A tryptophan, two places along a strand from a lysine, is the landmark of this site on PAP11, a probable plastid-lipid-associated protein from Arabidopsis thaliana chloroplasts.

Target sequence: CSIFANPAQRAKRKLLELISEEDRGLRTQKDPKKRDEIVNAIESMTVIGRSSITTDDSLSATWRLLWTTEKEQLFIIEKAGLFGTTAGDVLQVIDVNKRILNNVITFPPDGVFFVRSDIDIASPQRVNFRFNSAVLRGKNWELPLPPFGKGWFENVYMDGEIRVAKDIRGDYLIVDRAPYNWTESFV

Starting antibody Fv: VH: QVQLQESGPGLVKPSQTLSLTCTVSGYTFTSYYIHWVRQAPGQGLEWMGSINPSGGSTSYNQKFKDRLTISKDTSKNQVVLTMTNMDPVDTATYYCARDSGWDLFYYGMDVWGHGTLVTVSS VL: DIVMTQTPLSLPVTPGEPASISCRASQSVSSYLAWYQQKPGQAPRLLIYDASNRATGIPPRFSGSGYGTDFTLTINNIESEDAAYYFCQQYDNWPYTFGEGTKVEIK

This is the structural model for those sequences.
Amino acid sequence: CSIFANPAQRAKRKLLELISEEDRGLRTQKDPKKRDEIVNAIESMTVIGRSSITTDDSLSATWRLLWTTEKEQLFIIEKAGLFGTTAGDVLQVIDVNKRILNNVITFPPDGVFFVRSDIDIASPQRVNFRFNSAVLRGKNWELPLPPFGKGWFENVYMDGEIRVAKDIRGDYLIVDRAPYNWTESFV
Amino acid sequence: QVQLQESGPGLVKPSQTLSLTCTVSGYTFTSYYIHWVRQAPGQGLEWMGSINPSGGSTSYNQKFKDRLTISKDTSKNQVVLTMTNMDPVDTATYYCARDSGWDLFYYGMDVWGHGTLVTVSS
Amino acid sequence: DIVMTQTPLSLPVTPGEPASISCRASQSVSSYLAWYQQKPGQAPRLLIYDASNRATGIPPRFSGSGYGTDFTLTINNIESEDAAYYFCQQYDNWPYTFGEGTKVEIK
Repeated sequence: CSIFANPAQRAKRKLLELISEEDRGLRTQKDPKKRDEIVNAIESMTVIGRSSITTDDSLSATWRLLWTTEKEQLFIIEKAGLFGTTAGDVLQVIDVNKRILNNVITFPPDGVFFVRSDIDIASPQRVNFRFNSAVLRGKNWELPLPPFGKGWFENVYMDGEIRVAKDIRGDYLIVDRAPYNWTESFV
Repeated sequence: QVQLQESGPGLVKPSQTLSLTCTVSGYTFTSYYIHWVRQAPGQGLEWMGSINPSGGSTSYNQKFKDRLTISKDTSKNQVVLTMTNMDPVDTATYYCARDSGWDLFYYGMDVWGHGTLVTVSS
Repeated sequence: DIVMTQTPLSLPVTPGEPASISCRASQSVSSYLAWYQQKPGQAPRLLIYDASNRATGIPPRFSGSGYGTDFTLTINNIESEDAAYYFCQQYDNWPYTFGEGTKVEIK
């Protein structure tokens, strides 16, 4: 019997199980009962993470999407097949010391859509961001897109494996630490 | 042309359930969040909640969480506000409004419905 | 909840002159503040977002300024059509909250 799992680790395991077969959120878009179940589990994680500092150096990482309610990311993931590919890893690349955040959608083998942002730490759990540029890039070509907007997100829970966030619009993001580093500098 | 139009009953008895519908036209329904805001007669504005119509994700003012539900019907381009256990203090004009931002961004509510007055009285 | 306090609550104005409305937040809202105009019997109309950016179609006589807790809407060269209620709204933290409004009326 597993008496070593504390209530926090049990809540985390429950959340991860709830999202594991939801296709990063595509299946949940059509299932409000499942969505509510996941949101309730996020609220439990929020309570566990209350008062923690989630904006220190450990926030610097390549984060990989596990689940989201964000409609533009899900639209792009869903429609990748129209371009002869499947969306690969969806990433949030953060470097707190350099004050940068890049949102990345990969389209193997060579495609990428990424949005470059400046960030600043507003509080122990809140990050402000301002969008600088967006790029759609293939093997031998690049199409810059107009920049727009700014906002914030709060990391309501973070540990060595996962991060759970809410944003200014009330959307949710659950990510894990990728076992690799992504950089925008390649051919 | 972008339009939002609220519809529903103008009179509701105490303890009954209110159902209001916001019908949108002139733009892609799933592209913009919809907010509900109410205004009691002679009073200021009160944000009630919002919905992302793409996935149905909602945010609620905790004041209303126990009795407020916001839902959508994509086939009809509609967002529905349901509020249980109505009380005379809930008498207000109820507005739906479109959020002008792209995901993670908020640029204010740029298009509003005309509002519908709901009176809660016996 | 973040309380938004507007002053004055009533503002008589003379056409052609400037007018200013103050909005104070009970805690910092950074630049996450919008201003709305509401004429009698009508829905609110977005004037300013992000504290200082005019919404599409808003005349340049409307301007916003401020950061943190203190914000100002300025209407230069008041016109008779500017008689209305004006509301600030913070969107820094849930729930989004509005000020109680300022009634601007022509003397």

All structures here are computed, and each swap's effect is inferred from a predicted interface, not measured. Binder residues are marked VH or VL, and unmarked residues belong to the target. Numbering is sequential along each chain. The template is the best design so far, initially the starting Fv, which has no reliably predicted placement on PAP11.

## Trial 1: CDR-H3 aromatics

VH W102Y with VH D103W ranks as poorly as the template. The loop trades an acid for more aromatic surface but finds no dependable pose, so neither swap is kept.

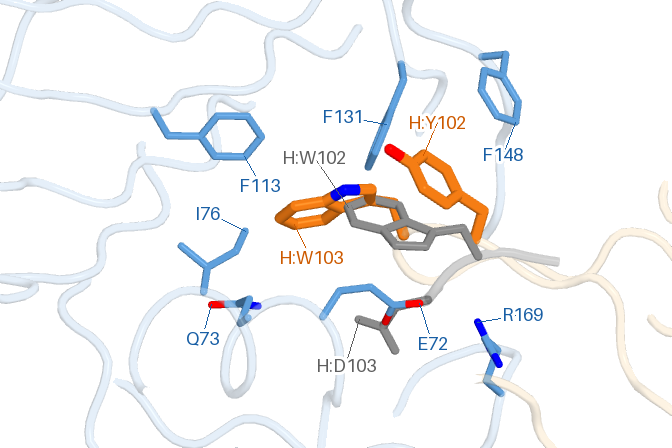
VH D103W and W102Y with target E72, I76 and F148, showing old side chains in gray, new ones in orange and the target in blue. The close-ups each come from a single predicted structure, whose polar contacts are dashed; the text follows the consensus of the predictions, so the two can differ.

## Trial 2: VH 102 and 104

Pairing VH W102Y with VH L104I leaves computed binding equally poor. Isoleucine changes the branching of an already hydrophobic side chain, and the docking stays uncertain.

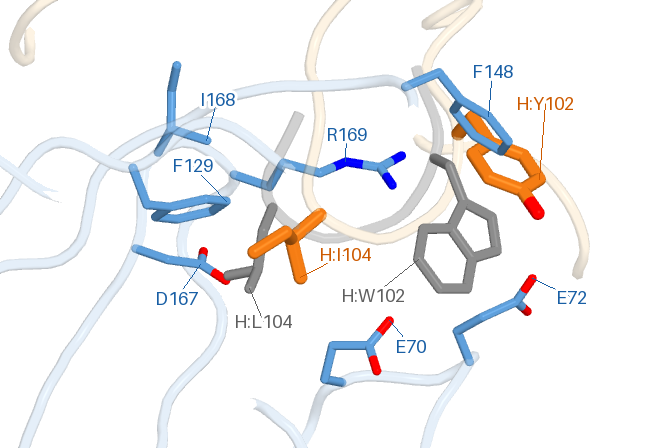
VH L104I and W102Y with target E70, E72 and F129.

## Trial 3: An amide at VH 103

VH W102Y plus VH D103N ranks no higher. Neutralizing the aspartate while keeping its size yields no trustworthy contacts.

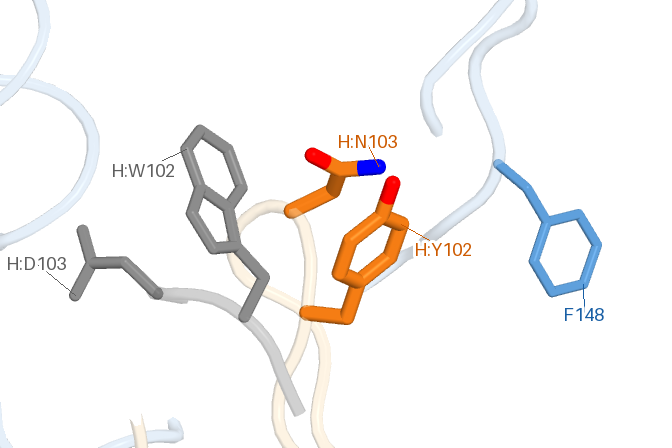
VH D103N and W102Y with target F148, the old binder overlaid on the new pose.

## Trial 4: VH 102 and 105

With VH W102Y and VH F105W, computed binding is again unchanged. A larger ring further along CDR-H3 does not settle the complex.

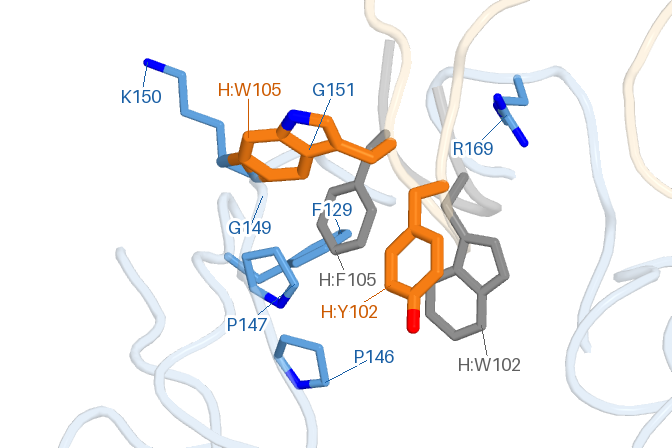
VH F105W and W102Y with target F129, G149 and K150.

## Trial 5: Charge reversal at VH 103

VH W102Y, D103R and L104F together rank level with the template. A positive charge and an extra ring still leave the placement unresolved, and the starting Fv stays.

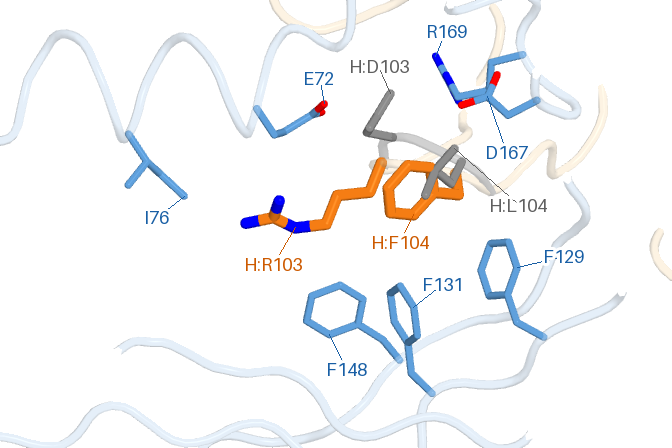
VH D103R and L104F with target E72, F129 and F131.

## Trial 6: CDR-H2 with CDR-H3

Combining VH S57Y, W102Y and D103W is expected to enhance affinity greatly. A well-defined complex appears, with VH Y57 of CDR-H2 lying against R35, V39, W67 and T69. VH Y102 meets E72 and F148. VH W103 nestles among E70, E72, Q73, I76, F113 and F148, while its backbone hydrogen-bonds to E72 and R169.

Only VH S57Y separates this design from trial 1, so it makes the difference in this background. Its ring probably covers a patch that serine is too short to reach. All three swaps enter the template.

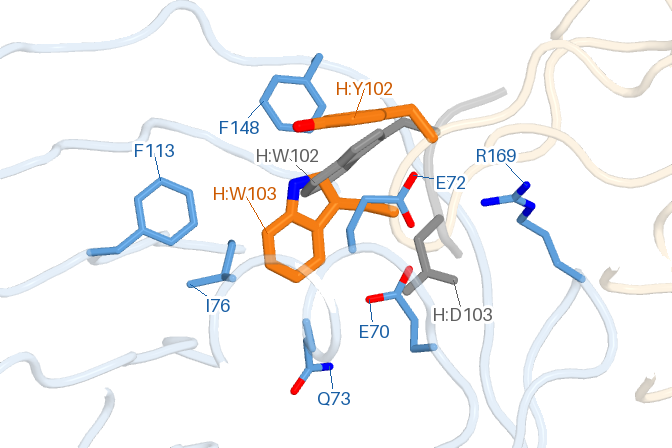
VH D103W and W102Y with target E72, I76, F113 and F148.

## Trial 7: VH 30 and VL 32

VH T30D with VL Y32W is predicted to be severely damaging. In the template, VH T30 only grazes K71. VL Y32 hydrogen-bonds to N128 and the G151 backbone, and rests against G151, W152 and I168. Losing its hydroxyl might matter, but the variant cannot be placed reliably and neither swap can be singled out. Both are dropped.

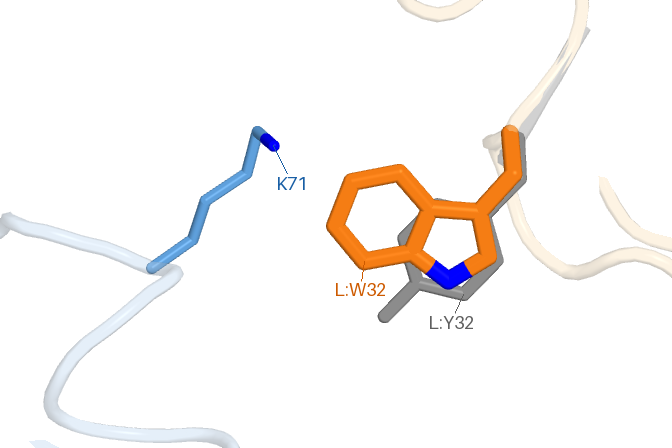
VL Y32W with target K71, the old binder superimposed on the new pose.

## Trial 8: An amide and two acids

Computed binding goes up slightly with VH S59N, VH Y102D and VL S31D. VH N59 hydrogen-bonds to K166, where serine merely brushed G170. VL D31 turns a hydrogen bond with K150 into a salt bridge. VH D102, however, gives up the ring's contacts with E72 and F148 and puts a negative charge near E72, which may offset the gains.

Elsewhere, VH L104 picks up E70 and VH Y106 picks up I168, while CDR-H3 loses backbone hydrogen bonds to R169. All three swaps carry forward.

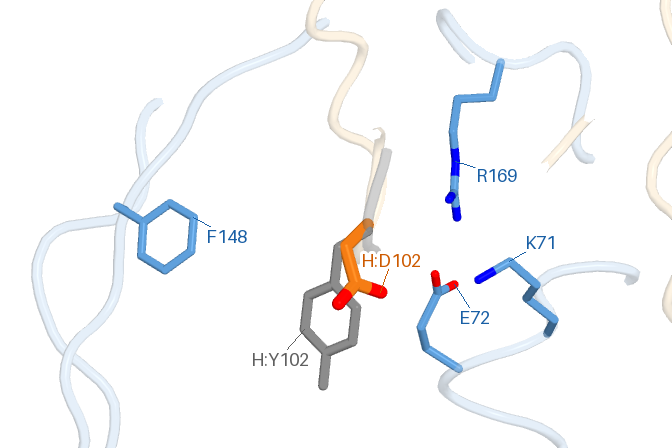
VH Y102D with target K71, E72, F148 and R169.

## Trial 9: VH 55 and 57

VH G55Q with VH Y57S ranks far lower and is discarded. The template's VH G55 hydrogen-bonds to R35 through its backbone, beside the patch covered by VH Y57, whereas the variant has no dependable pose. Removing the ring is a likely cause given trial 6, though glutamine may also disturb a turn that suits glycine.

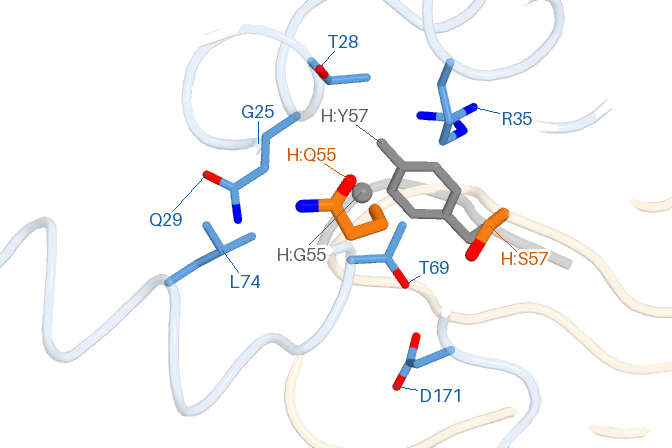
VH G55Q and Y57S with target Q29, R35 and T69.

## Trial 10: Polar residues in CDR-H3

Together, VH D102R, W103K and L104Q are computed to be highly unfavorable. Arginine could in principle relieve the repulsion with E72. But the set also removes VH W103 from I76, F113 and F131, and VH L104 from E70 and F129. The docking becomes uncertain, plausibly for lack of hydrophobic contact, and the template stands.

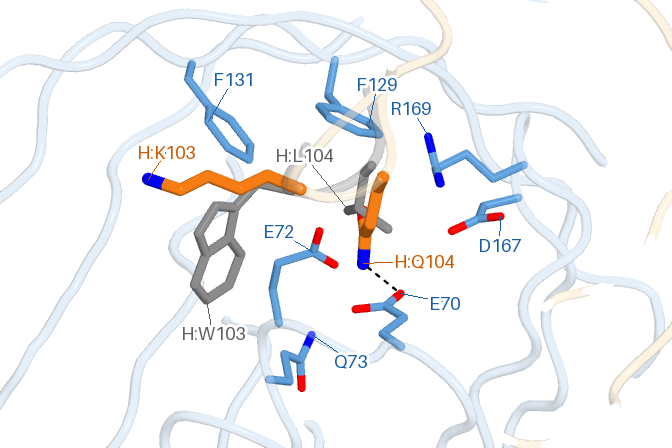
VH L104Q and W103K with target E70, E72, F129 and F131.

## Trial 11: VH 59, VL 30 and VL 92

VH N59S, VL S30D and VL D92N are predicted to be slightly advantageous. VL D30 hydrogen-bonds to N128, which serine hardly reached, while VL Y32 loses its own bond to that residue. VL N92 keeps the backbone hydrogen bond to R126 and replaces the salt bridge with a neutral hydrogen bond. VH S59 gives up the bond to K166. These trades do not clearly explain the gain, but the set becomes the template.

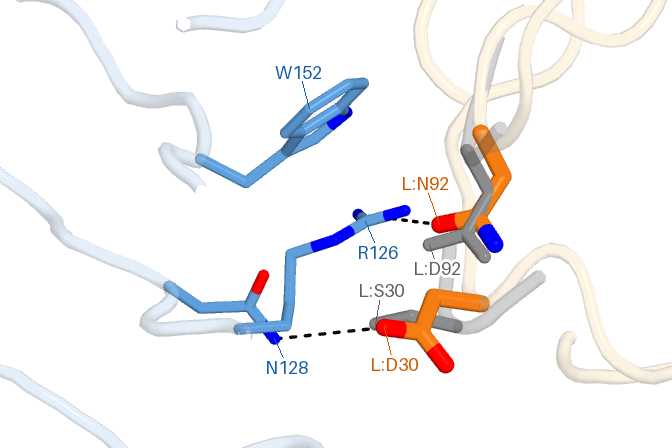
VL D92N and S30D with target R126, N128 and W152.

## Trial 12: Tyrosine at VL 31

VL D31Y alone is expected to reduce affinity. Tyrosine leans on K150 but cannot form the aspartate's salt bridge. CDR-H3 also adjusts: VH F105 and VH Y107 gain contacts while VH W103 loses F148. Charge pairing appears to suit K150 better than a ring at this position, so VL D31 stays.

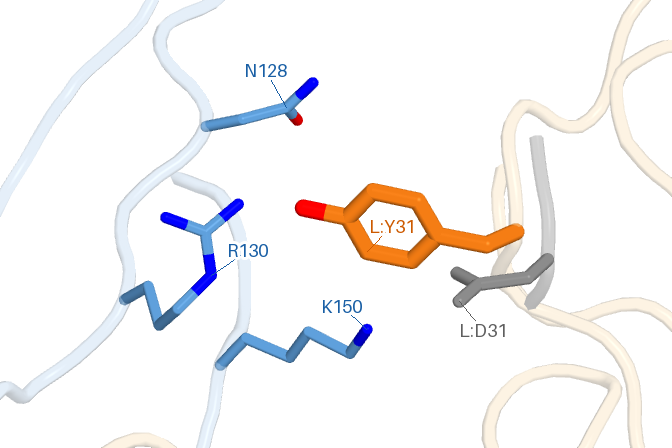
VL D31Y with target N128, R130 and K150.

## Trial 13: Aspartate at VH 30

On its own, VH T30D is predicted to be tolerated, ranking about level. Like threonine, aspartate only skims K71, and no salt bridge forms. VL Y32 regains its hydrogen bond to N128 without evident benefit. The swap is not kept.

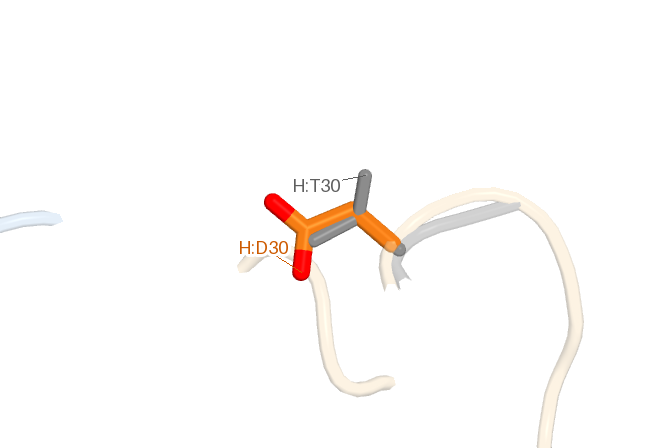
VH T30D, with no target residue near enough to draw.

## Trial 14: Both CDR1 loops

With VH S31D, VH Y32H and VL Y32W, computed binding goes up. VH D31 preserves serine's backbone hydrogen bond to K71, and VH H32 loses a marginal contact with that lysine. VL W32 forfeits the hydrogen bond to the G151 backbone but spreads over K150 as well as G151, W152 and I168.

The broader ring may help, as may an acid near K71, but no swap is isolated. VL Y32W also belongs to the damaging pair in trial 7, so its effect seems to depend on the surrounding sequence. All three join the template.

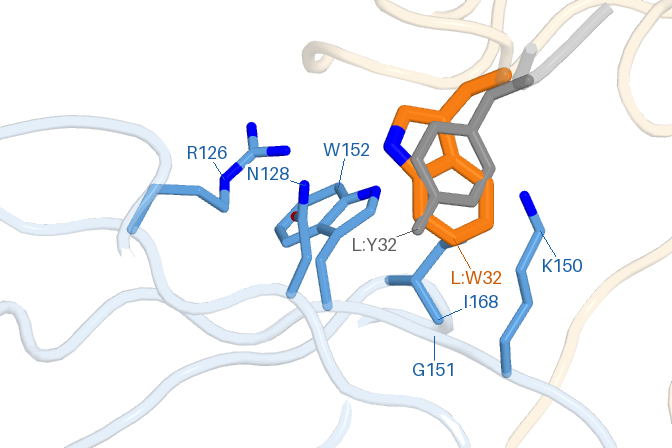
VL Y32W with target K150, G151, W152 and I168.

## Trial 15: VH 103 and CDR-L1

VH W103S, VL D30L and VL D31I send computed binding sharply down. Serine cannot match the tryptophan's reach across E72, I76 and F148, and the aliphatic side chains can neither hydrogen-bond to N128 nor pair with K150. No reliable pose remains to show which loss matters most, and none of the swaps is retained.

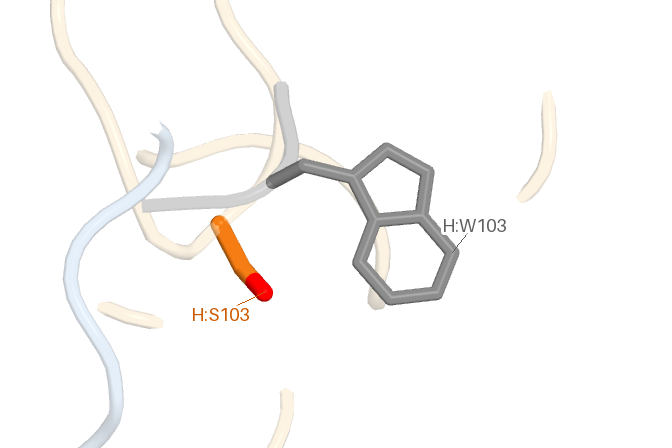
VH W103S, the old binder overlaid on the new pose, with no target residue close enough to show.

## Trial 16: VH 33, VL 31 and VL 92

The combination of VH Y33E, VL D31E and VL N92F ranks far lower. The template's VH Y33 sits against K71, R169 and D171 and hydrogen-bonds to D171, which glutamate might repel. VL E31 lengthens the acid that pairs with K150, and VL F92 has no side-chain group to hydrogen-bond with R126. With the placement unresolved, these reasons remain tentative. The template is unchanged.

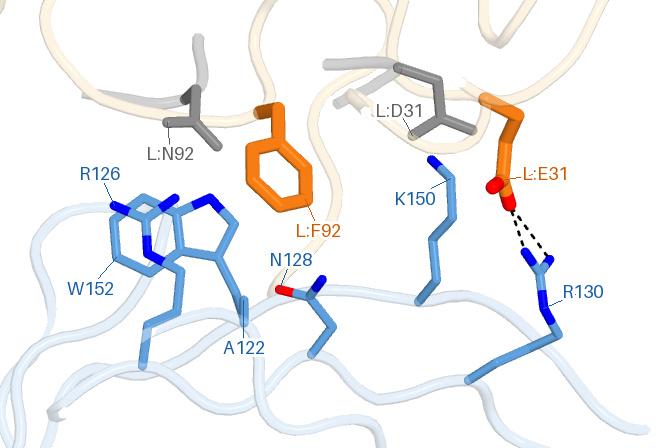
VL N92F and D31E with target R126, N128, K150 and W152.

## Trial 17: VH 30, 50 and 59

VH T30D, S50M and S59N leave computed binding about the same. VH D30 stays at the fringe of K71, and VH M50 just reaches R169, where serine had no consistent contact. VH N59 restores the hydrogen bond to K166, but VH W103 loses F148, perhaps cancelling the benefit. The swaps are not adopted.

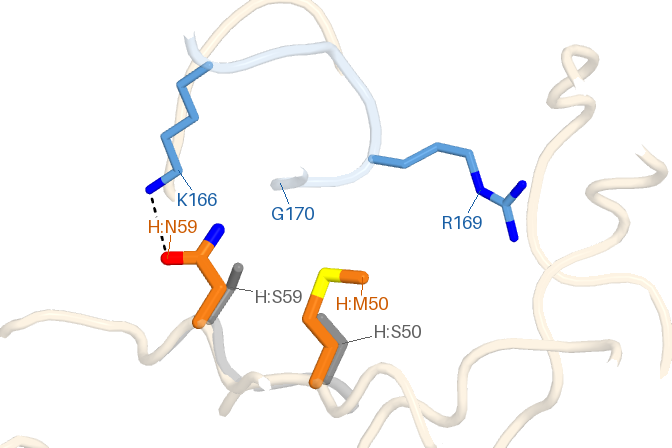
VH S59N and S50M with target K166, R169 and G170.

## What PAP11 wants from a binder

The best design comes from trial 14 and ranks far above the start. It carries VH S31D, Y32H, S57Y, W102D and D103W, with VL S30D, S31D, Y32W and D92N.

Final sequence: VH: QVQLQESGPGLVKPSQTLSLTCTVSGYTFTDHYIHWVRQAPGQGLEWMGSINPSGGYTSYNQKFKDRLTISKDTSKNQVVLTMTNMDPVDTATYYCARDSGDWLFYYGMDVWGHGTLVTVSS VL: DIVMTQTPLSLPVTPGEPASISCRASQSVDDWLAWYQQKPGQAPRLLIYDASNRATGIPPRFSGSGYGTDFTLTINNIESEDAAYYFCQQYNNWPYTFGEGTKVEIK

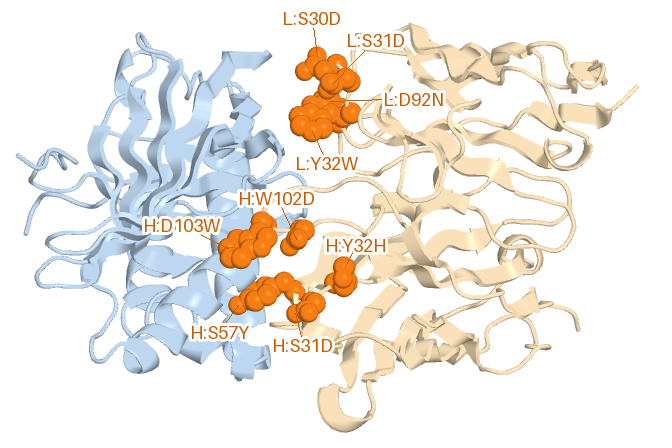
The whole final complex, with the target pale blue, the binder pale orange and side chains that differ from the start as orange spheres.

The predictions favor aromatic side chains spread across several loops. The clearest case is tyrosine at VH 57, against R35, V39, W67 and T69. Hydrophobic VH W103, L104, F105 and Y106 cover I76, F131, F148 and I168, although none of the tested CDR-H3 changes suffices without help from CDR-H2. A ring at VL 32 covers G151 and W152, with tryptophan's value apparently depending on context.

Around these, the predictions favor matched polar partners, above all aspartate at VL 31 for K150. Hydrogen bonds from VL D30 to N128, VL N92 to R126, and VH Y33 and N52 to D171 also support the modelled interface, though their separate contributions are untested. VH 30, 50 and 59 appear to offer little.

The predictions argue against trading the VL 31 acid for tyrosine. They also disfavor every tested combination that replaces the ring at VH 33, 57 or 103 with a small or charged side chain.